# Editing a nanobody against a DUF4926 domain-containing protein

The target is a DUF4926 domain-containing protein from Chloroflexota: MAQESRPDDFVSLQDVPEGTKVRMADGVIAEVTANPRDGGWLFIRFVEYPEDPSRVGEDDMVFCTDVLGVV

The starting nanobody, numbered sequentially rather than by an antibody scheme: QVQLVESGGGLVQAGGSLRLSCAASGLTGRILARGWFRQAPGKEREFVAAILDNGRTKYADSVKGRFTISRDNSKNTQYLQMNSLKPEDTAVYYCAAAVVDEDNGGSASDYWGQGTQVTVSS

Here is the predicted structure of the unmutated complex.
């Protein structure tokens, strides 16, 4: 359910559309590839992965709580 | 019709083991992940384990080393092997699957079973 007048990134993460880039720990940037919007799980593809660049382009699952912000 | 049906729950003594199964039918599209969640009385539903389409597994810290998720794609079934059970593991366990509908621009849906009770007595 959308919240009215909430200027916080974290509320909008439940509604983050496919294609949005998100920032995670350790400088990781990912693009959202799927968001079921009710399980807390978020499907992404890595765009930047400084500690292991071989993971760029890899699909993975993270939780909305793993996301530090929208890029 | 999508149906996910859990089985294998029950009452077990602390330190014991259980193996949960979840049979899926009617899933269409691309399966992104299969997972297990649980909900104890008075608590929010919490993540337990997932296995991704590429075979990678993920676990909640509270169950790492004790629980193992697996799948049999030929049977559309996923499993949760639970070892070294503790009273804190008492909950209703739900299986889930996340899929993407290729025809709808990659829109995702998830599906959930009705749950199976696991009770761990001390």
């Amino acid at each position: 359910m959308a919240q009215e007048s909430r200027p916080d990134d974290f509320v909008s993460l439940q509604d983050v559309p496919e294609g949005t880039k998100v920032r995670m720990a350790d400088g990781v940037i990912a693009e959202v590839t799927a968001n079921p919007r009710d399980g807390g799980w978020l499907f992404i593809r890595f765009v930047e992965y400084p500690e292991d660049p071989s993971r760029v382009g890899e699909d993975d699952m993270v939780f909305c709580t793993d996301v530090l912000g929208v890029v | 019709q999508v149906q996910l049906v859990e089985s294998g729950g029950g009452l077990v003594q602390a330190g014991g083991s259980l193996r949960l199964s979840c049979a899926a039918s009617g899933l269409t599209g691309r399966i992104l992940a299969r997972g297990w969640f649980r909900q104890a009385p008075g608590k929010e539903r919490e993540f337990v384990a997932a296995i991704l389409d590429n075979g990678r597994t993920k676990y909640a810290d509270s169950v790492k080393g004790r629980f193992t998720i697996s799948r049999d794609n030929s049977k559309n079934t996923q499993y949760l092997q639970m070892n070294s059970l503790k009273p804190e593991d008492t909950a209703v366990y739900y299986c889930a699957a996340a899929v993407v509908d290729e025809d709808n621009g990659g829109s995702a849906s998830d599906y959930w079973g009705q749950g199976t009770q696991v009770t761990v007595s001390s």

All structures and changes in binding described here are predictions, not measurements.

## Design 1: R56N and K58Y

With R56N and K58Y in CDR2, the nanobody is predicted to bind far more weakly than the starting sequence, our first reference. R56 forms salt bridges with target E58 and D60, despite lying near target R55. K58 also pairs with D60, and both packs against target M61 and hydrogen-bonds to its backbone. The variant has no reliable pose, plausibly because neutral side chains leave this acidic patch without countercharges.

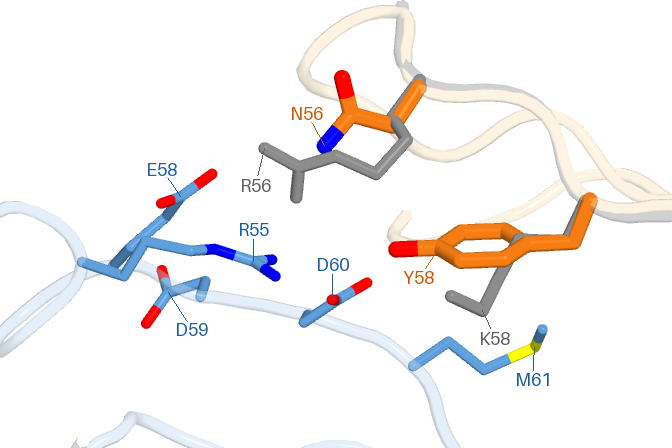
R56N and K58Y laid onto the reference pose near target E58, D60 and M61, with old side chains gray, new ones orange and target residues blue. In every panel, a dashed line is a polar contact in that particular model; some don't hold up in repeat predictions, and the text doesn't count them.

## Design 2: L32I and G106S

L32I in CDR1 and G106S in CDR3 have a positive predicted effect, and this design becomes the reference. Isoleucine rests on target F43 as leucine did, while serine, like glycine, only grazes target E18. Beta branching or the loss of a flexible glycine might steady the loops, but the contacts themselves do not explain the gain.

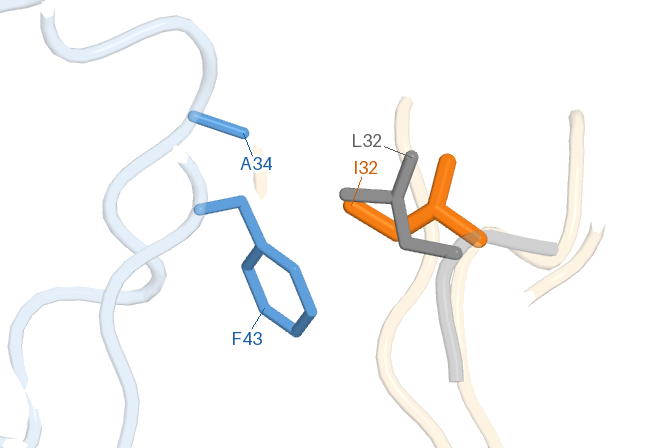
L32I beside target A34 and F43.

## Design 3: S109N and D110Q

The predicted effect of S109N and D110Q, neighbours in CDR3, is strongly negative, and neither is kept. S109 hardly reaches target P36, whereas D110 lies against target P36 and W41 and hydrogen-bonds to W41. The variant cannot be placed with confidence. Glutamine's extra methylene may push its polar end out of bonding position, though S109N could contribute too.

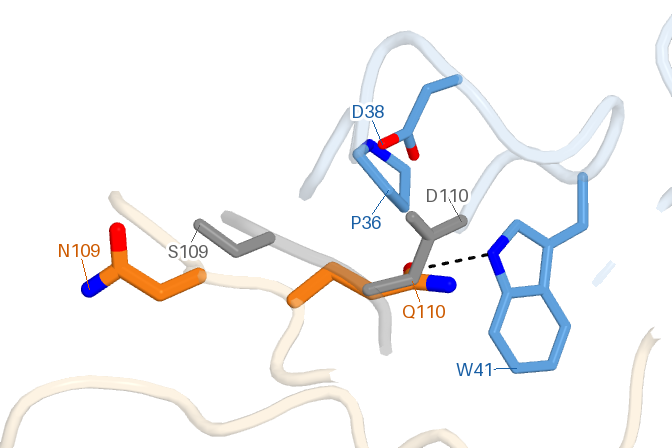
S109N and D110Q with target P36, D38 and W41.

## Design 4: A108Y and D110N

A design carrying A108Y and D110N in CDR3 is predicted to bind much more weakly, so the reference stands. A108 normally tucks against target A34 and P36, and no dependable pose emerges after the edits. Asparagine preserves aspartate's shape and could still bond to target W41, which makes the bulky tyrosine the likelier cause.

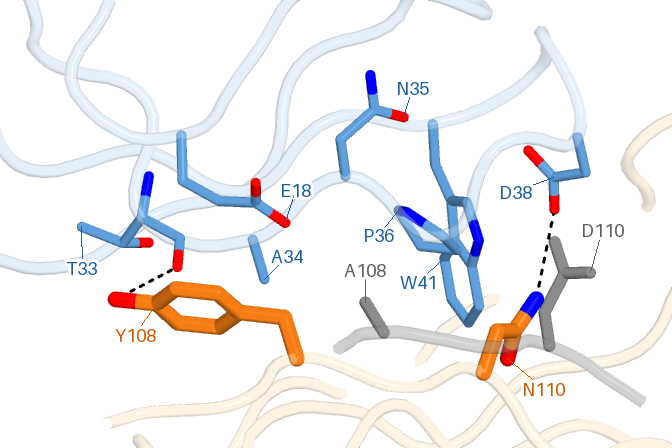
A108Y and D110N near target A34, P36, D38 and W41.

## Design 5: A33V and D110I

Combining A33V in CDR1 with D110I in CDR3 has a large negative predicted effect, and both are dropped. The pose shifts, and both positions leave target W41: V33 meets target F43 and M61, and I110 meets target P36 and F43. Binder F47 picks up W41, but A98 loses it, and I32 comes off F43. Isoleucine's side chain cannot accept the tryptophan's hydrogen bond, and valine may crowd the ring, so either could displace the nanobody.

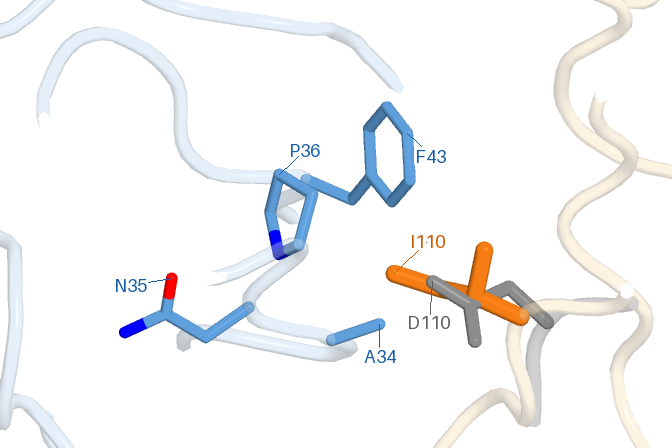
D110I near target P36 and F43, with the old binder laid onto the new pose.

## Design 6: A98G and A108D

The CDR3 edits A98G and A108D are predicted to make the nanobody bind far more weakly, and are discarded. With no trustworthy pose, we can only reason from the reference. Glycine removes the methyl group that touches target W41 and F43, while aspartate brings a charge to nonpolar target A34 and P36, where shedding its water would probably be costly.

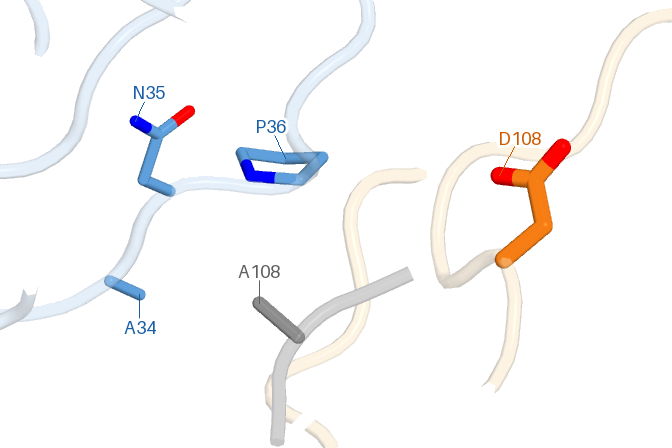
A108D laid onto the reference pose beside target A34, N35 and P36.

## Design 7: A108F and S109Y

For A108F and S109Y in CDR3, the predicted effect is strongly negative, leaving the reference unchanged. The variant's placement is uncertain. Position 109 only skims target P36 and may have room for a ring, but A108 sits directly against target A34 and P36. Phenylalanine suits that surface in polarity, so I suspect its size is the trouble.

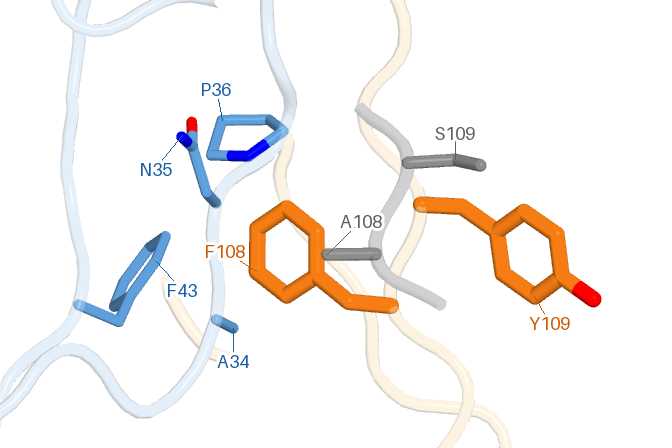
A108F and S109Y with target A34, P36 and F43.

## Design 8: I32L and A96M

Reverting CDR1 with I32L and adding A96M at the base of CDR3 gives a design predicted to bind much more weakly, which is set aside. L32 still contacts target F43. M96, however, scarcely touches target W41, which A96 packed against, and binder A33 and A98 lose that ring as W112 gains it. Since the starting design accommodates leucine, the likelier explanation is that methionine disrupts the small-residue seat for the tryptophan.

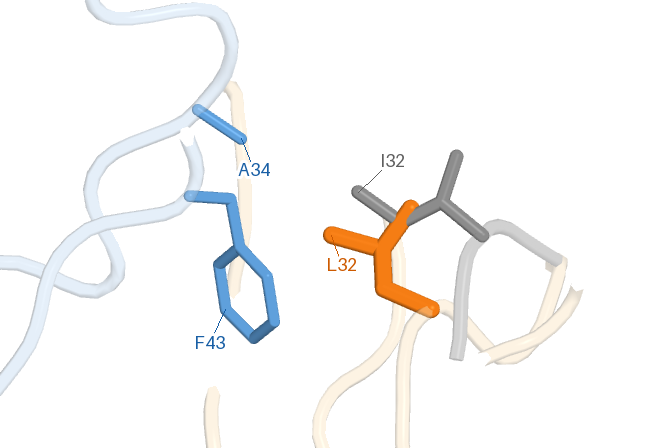
I32L next to target A34 and F43.

## Design 9: A50F and R56G

A50F and R56G, both in CDR2, have a large negative predicted effect and are not retained. In the reference, A50 touches target M61 and R56 forms a salt bridge with target E58. No convincing pose is found for the variant. Phenylalanine may overfill the space by M61, while glycine gives up the charge and may loosen the loop.

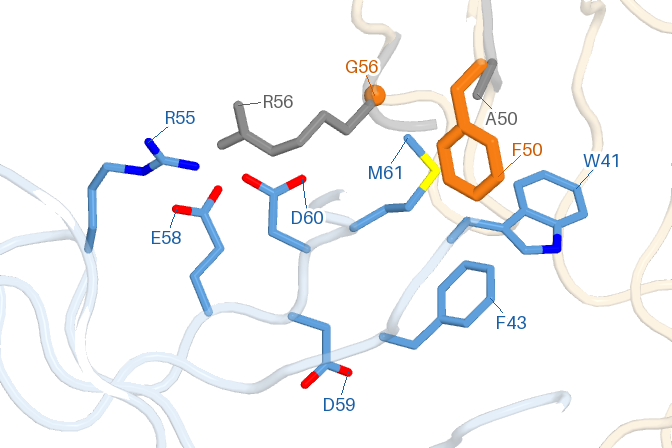
A50F and R56G laid onto the reference pose near target W41, E58 and M61.

## Design 10: I31V, S109Y and D110N

With I31V in CDR1 and S109Y and D110N in CDR3, the nanobody is predicted to bind more tightly, and all three enter the reference. Position 31 has no persistent target contact before or after, and 109 still only brushes target P36. N110 keeps the packing against target P36 and W41 and the hydrogen bond to W41. It also exchanges a like-charge approach to target D38 for a hydrogen bond to that residue's backbone. Meanwhile, binder A50 trades target M61 for W41.

Neutralizing 110 while preserving its shape is the most plausible source of the gain, although it is not isolated. The result also strengthens the suspicion against the rings at 108 in designs 4 and 7.

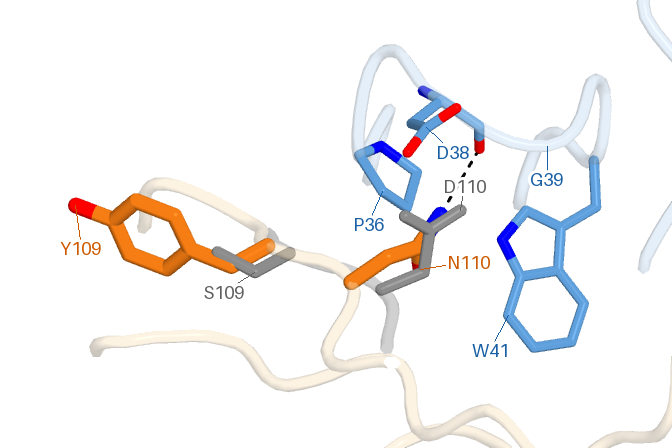
S109Y and D110N beside target P36, D38, G39 and W41.

## Design 11: R34I, Y109I and N110I

The predicted effect of R34I in CDR1 with Y109I and N110I in CDR3 is strongly negative, so the reference holds. Positions 34 and 109 lose their glancing contacts, and I110 settles on target A34, P36 and F43 without asparagine's hydrogen bonds. In the shifted pose, binder R30 gains a salt bridge to target D59, but binder A33 and F37 leave target W41. As in design 5, losing the polar group at 110 may let the interface slip.

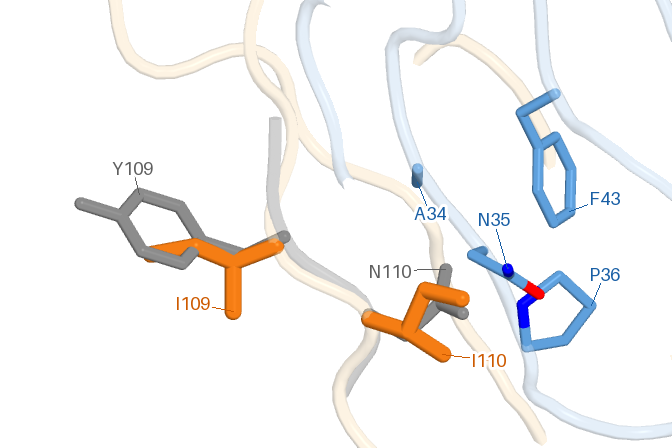
Y109I and N110I near target A34, P36 and F43, with the old binder laid onto the new pose.

## Design 12: A108I and Y109W

After A108I and Y109W in CDR3, the nanobody is predicted to bind far more weakly, and neither edit survives. Both side chains gain contacts: I108 adds target F43, and W109 lies against target P36, F43 and M61. But the pose moves, and target W41 passes from binder A33 and F37 to F47 and K58. The added packing apparently cannot make up for unseating the tryptophan.

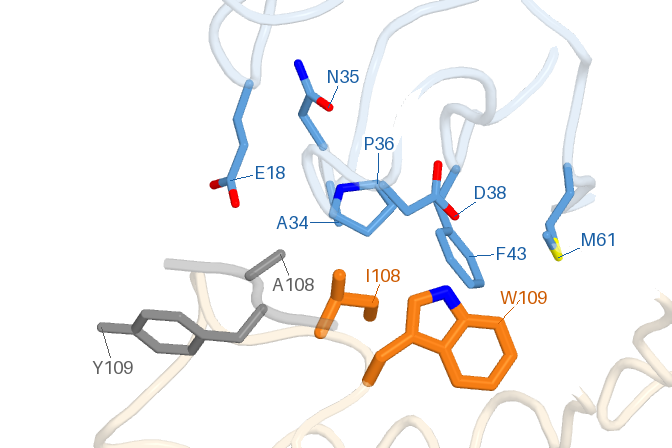
A108I and Y109W among target A34, P36, F43 and M61.

## Design 13: L52N and N110W

Pairing L52N in CDR2 with N110W in CDR3 has a large negative predicted effect, and the reference remains. L52 had covered target F43, D60 and M61, a largely nonpolar contact that asparagine probably serves poorly. Tryptophan at 110 is unlikely to reproduce the compact amide's bonds to target D38 and W41. The variant has no reliable pose to check either idea against.

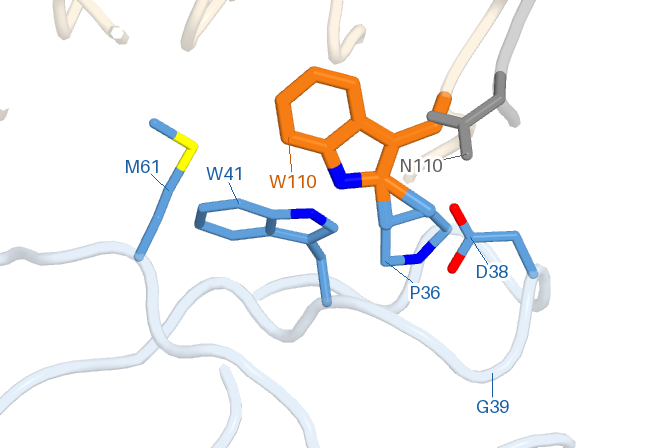
N110W with target P36, D38 and W41.

## Design 14: G35K and N54F

G35K in CDR1 and N54F in CDR2 yield a design predicted to bind much more weakly, and both are abandoned. G35 lies just at the edge of target W41, and N54 hydrogen-bonds to the backbone of target D59. The new complex is poorly defined. A long, charged lysine may intrude on the tryptophan's space, and phenylalanine has no side-chain hydrogen-bond donor.

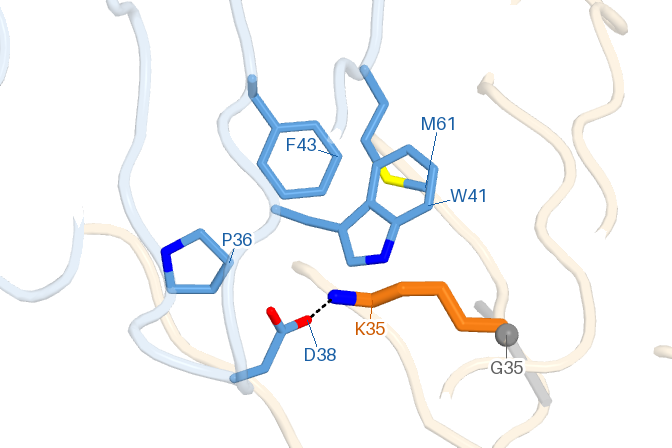
G35K near target D38, W41 and F43.

## Design 15: G35W and V100I

The predicted effect is strongly negative for G35W in CDR1 with V100I in CDR3, so nothing carries forward. The nanobody finds no well-defined position on the target. V100 only grazes target A34 and isoleucine is a modest change, so suspicion falls on 35. Its glycine may matter because it leaves room for target W41.

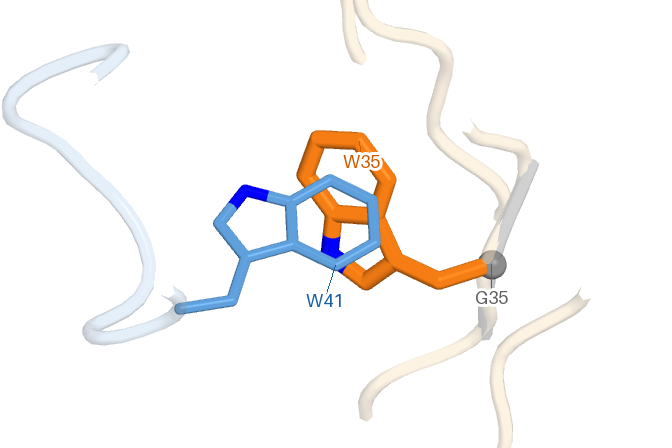
G35W laid onto the reference pose beside target W41.

## Design 16: R30K, I32Y and A108V

With R30K and I32Y in CDR1 and A108V in CDR3, the design is predicted to bind far more weakly and is dropped. Position 30 stays clear of the target, and V108 keeps alanine's contacts. Y32 retains target F43 and adds target A34 and a hydrogen bond to target T33.

The losses lie elsewhere. Binder R45 loses its salt bridge to target D38, N54 loses its bond to target D59, and N110 bonds to D38's side chain instead of its backbone. Extra bulk at 32 or 108 may strain these polar contacts.

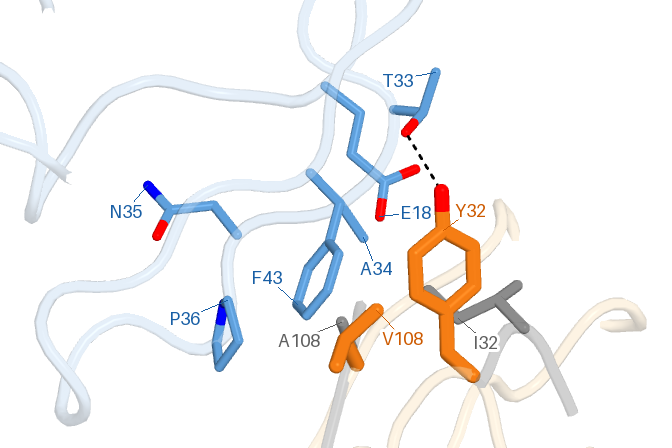
I32Y and A108V with target T33, A34, P36 and F43.

## Design 17: A33G and V100M

A33G in CDR1 and V100M in CDR3 have a negative predicted effect, and the reference is kept. A33 packed against target W41 and F43, which glycine hardly reaches. M100 only brushes target T33 and A34, and a new hydrogen bond from binder S106 to target E18 does not compensate. The missing methyl group is the simplest explanation.

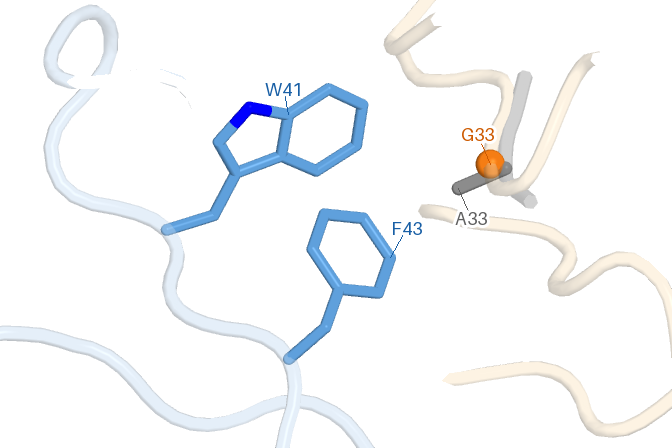
A33G beside target W41 and F43.

## Design 18: R30S and S107E

R30S in CDR1 and S107E in CDR3 give a nanobody predicted to bind more tightly, which becomes the reference. Neither position holds a lasting contact with the target, before or after, so the contacts leave this gain unexplained. An effect on loop conformation or overall charge is possible.

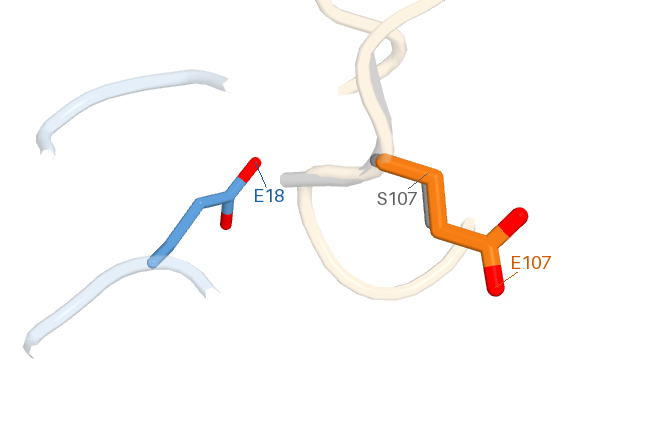
S107E shown with target E18.

## Design 19: S30K, I32Y and A108V

The predicted effect of S30K and I32Y in CDR1 with A108V in CDR3 is strongly negative, and none is adopted. Position 30 remains out of contact, Y32 stays on target F43, and V108 keeps target A34 but loses P36. Binder F37 leaves target G39, and the links from binder R45 and N54 to target D38 and D59 break, as in design 16. The recurrence suggests that enlarging 32 and 108 together disturbs the wider fit.

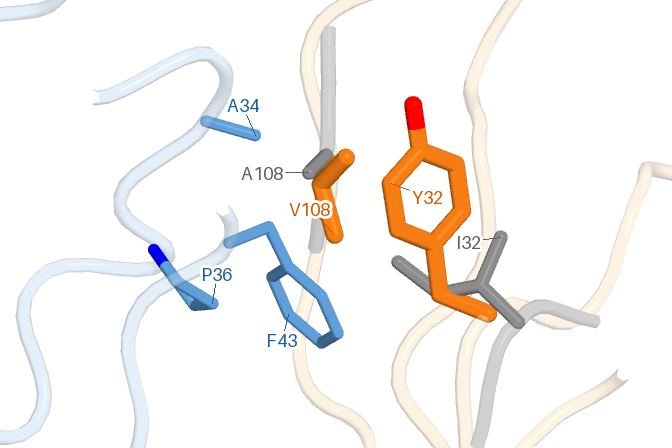
I32Y and A108V near target A34, P36 and F43, with the old binder laid onto the new pose.

## The final design: R30S, I31V, L32I, G106S, S107E, S109Y and D110N

Design 18 is the best overall. It is predicted to bind far more tightly than the start, with moderate confidence in the modelled interface.

Its sequence is: QVQLVESGGGLVQAGGSLRLSCAASGLTGSVIARGWFRQAPGKEREFVAAILDNGRTKYADSVKGRFTISRDNSKNTQYLQMNSLKPEDTAVYYCAAAVVDEDNGSEAYNYWGQGTQVTVSS

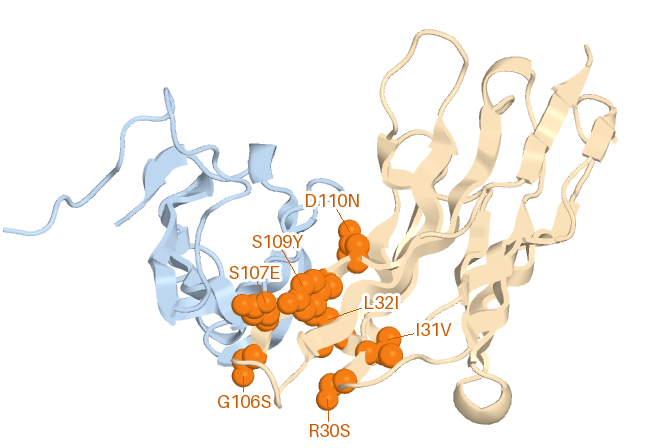
The whole final complex, with the target pale blue, the binder pale orange and side chains that differ from the start as orange spheres.

## What this target wants from a binder

The predictions favor a close-fitting seat for target W41 and F43. Binder alanines at 33, 50, 96 and 98 line it, flanked by I32 and F37, and G35 appears to leave necessary space. Alanine is also favored at 108, against target A34 and P36, while F47 and L52 provide nonpolar cover around target M61.

At binder 110, they favor a short, neutral hydrogen-bonding side chain, with asparagine reaching both target W41 and the D38 backbone. Around the rim, binder R56 and K58 complement target E58 and D60, binder R45 pairs with target D38, and N54 bonds to the target D59 backbone.

The predictions disfavor enlarging the small lining residues, trimming A33 or A98 to glycine, putting a hydrophobic residue at 110, and removing CDR2's positive charges. Every design combines edits, so these preferences are inferences. Peripheral binder positions 30, 31, 106, 107 and 109 appear to offer more freedom, provided the seat for target W41 stays intact.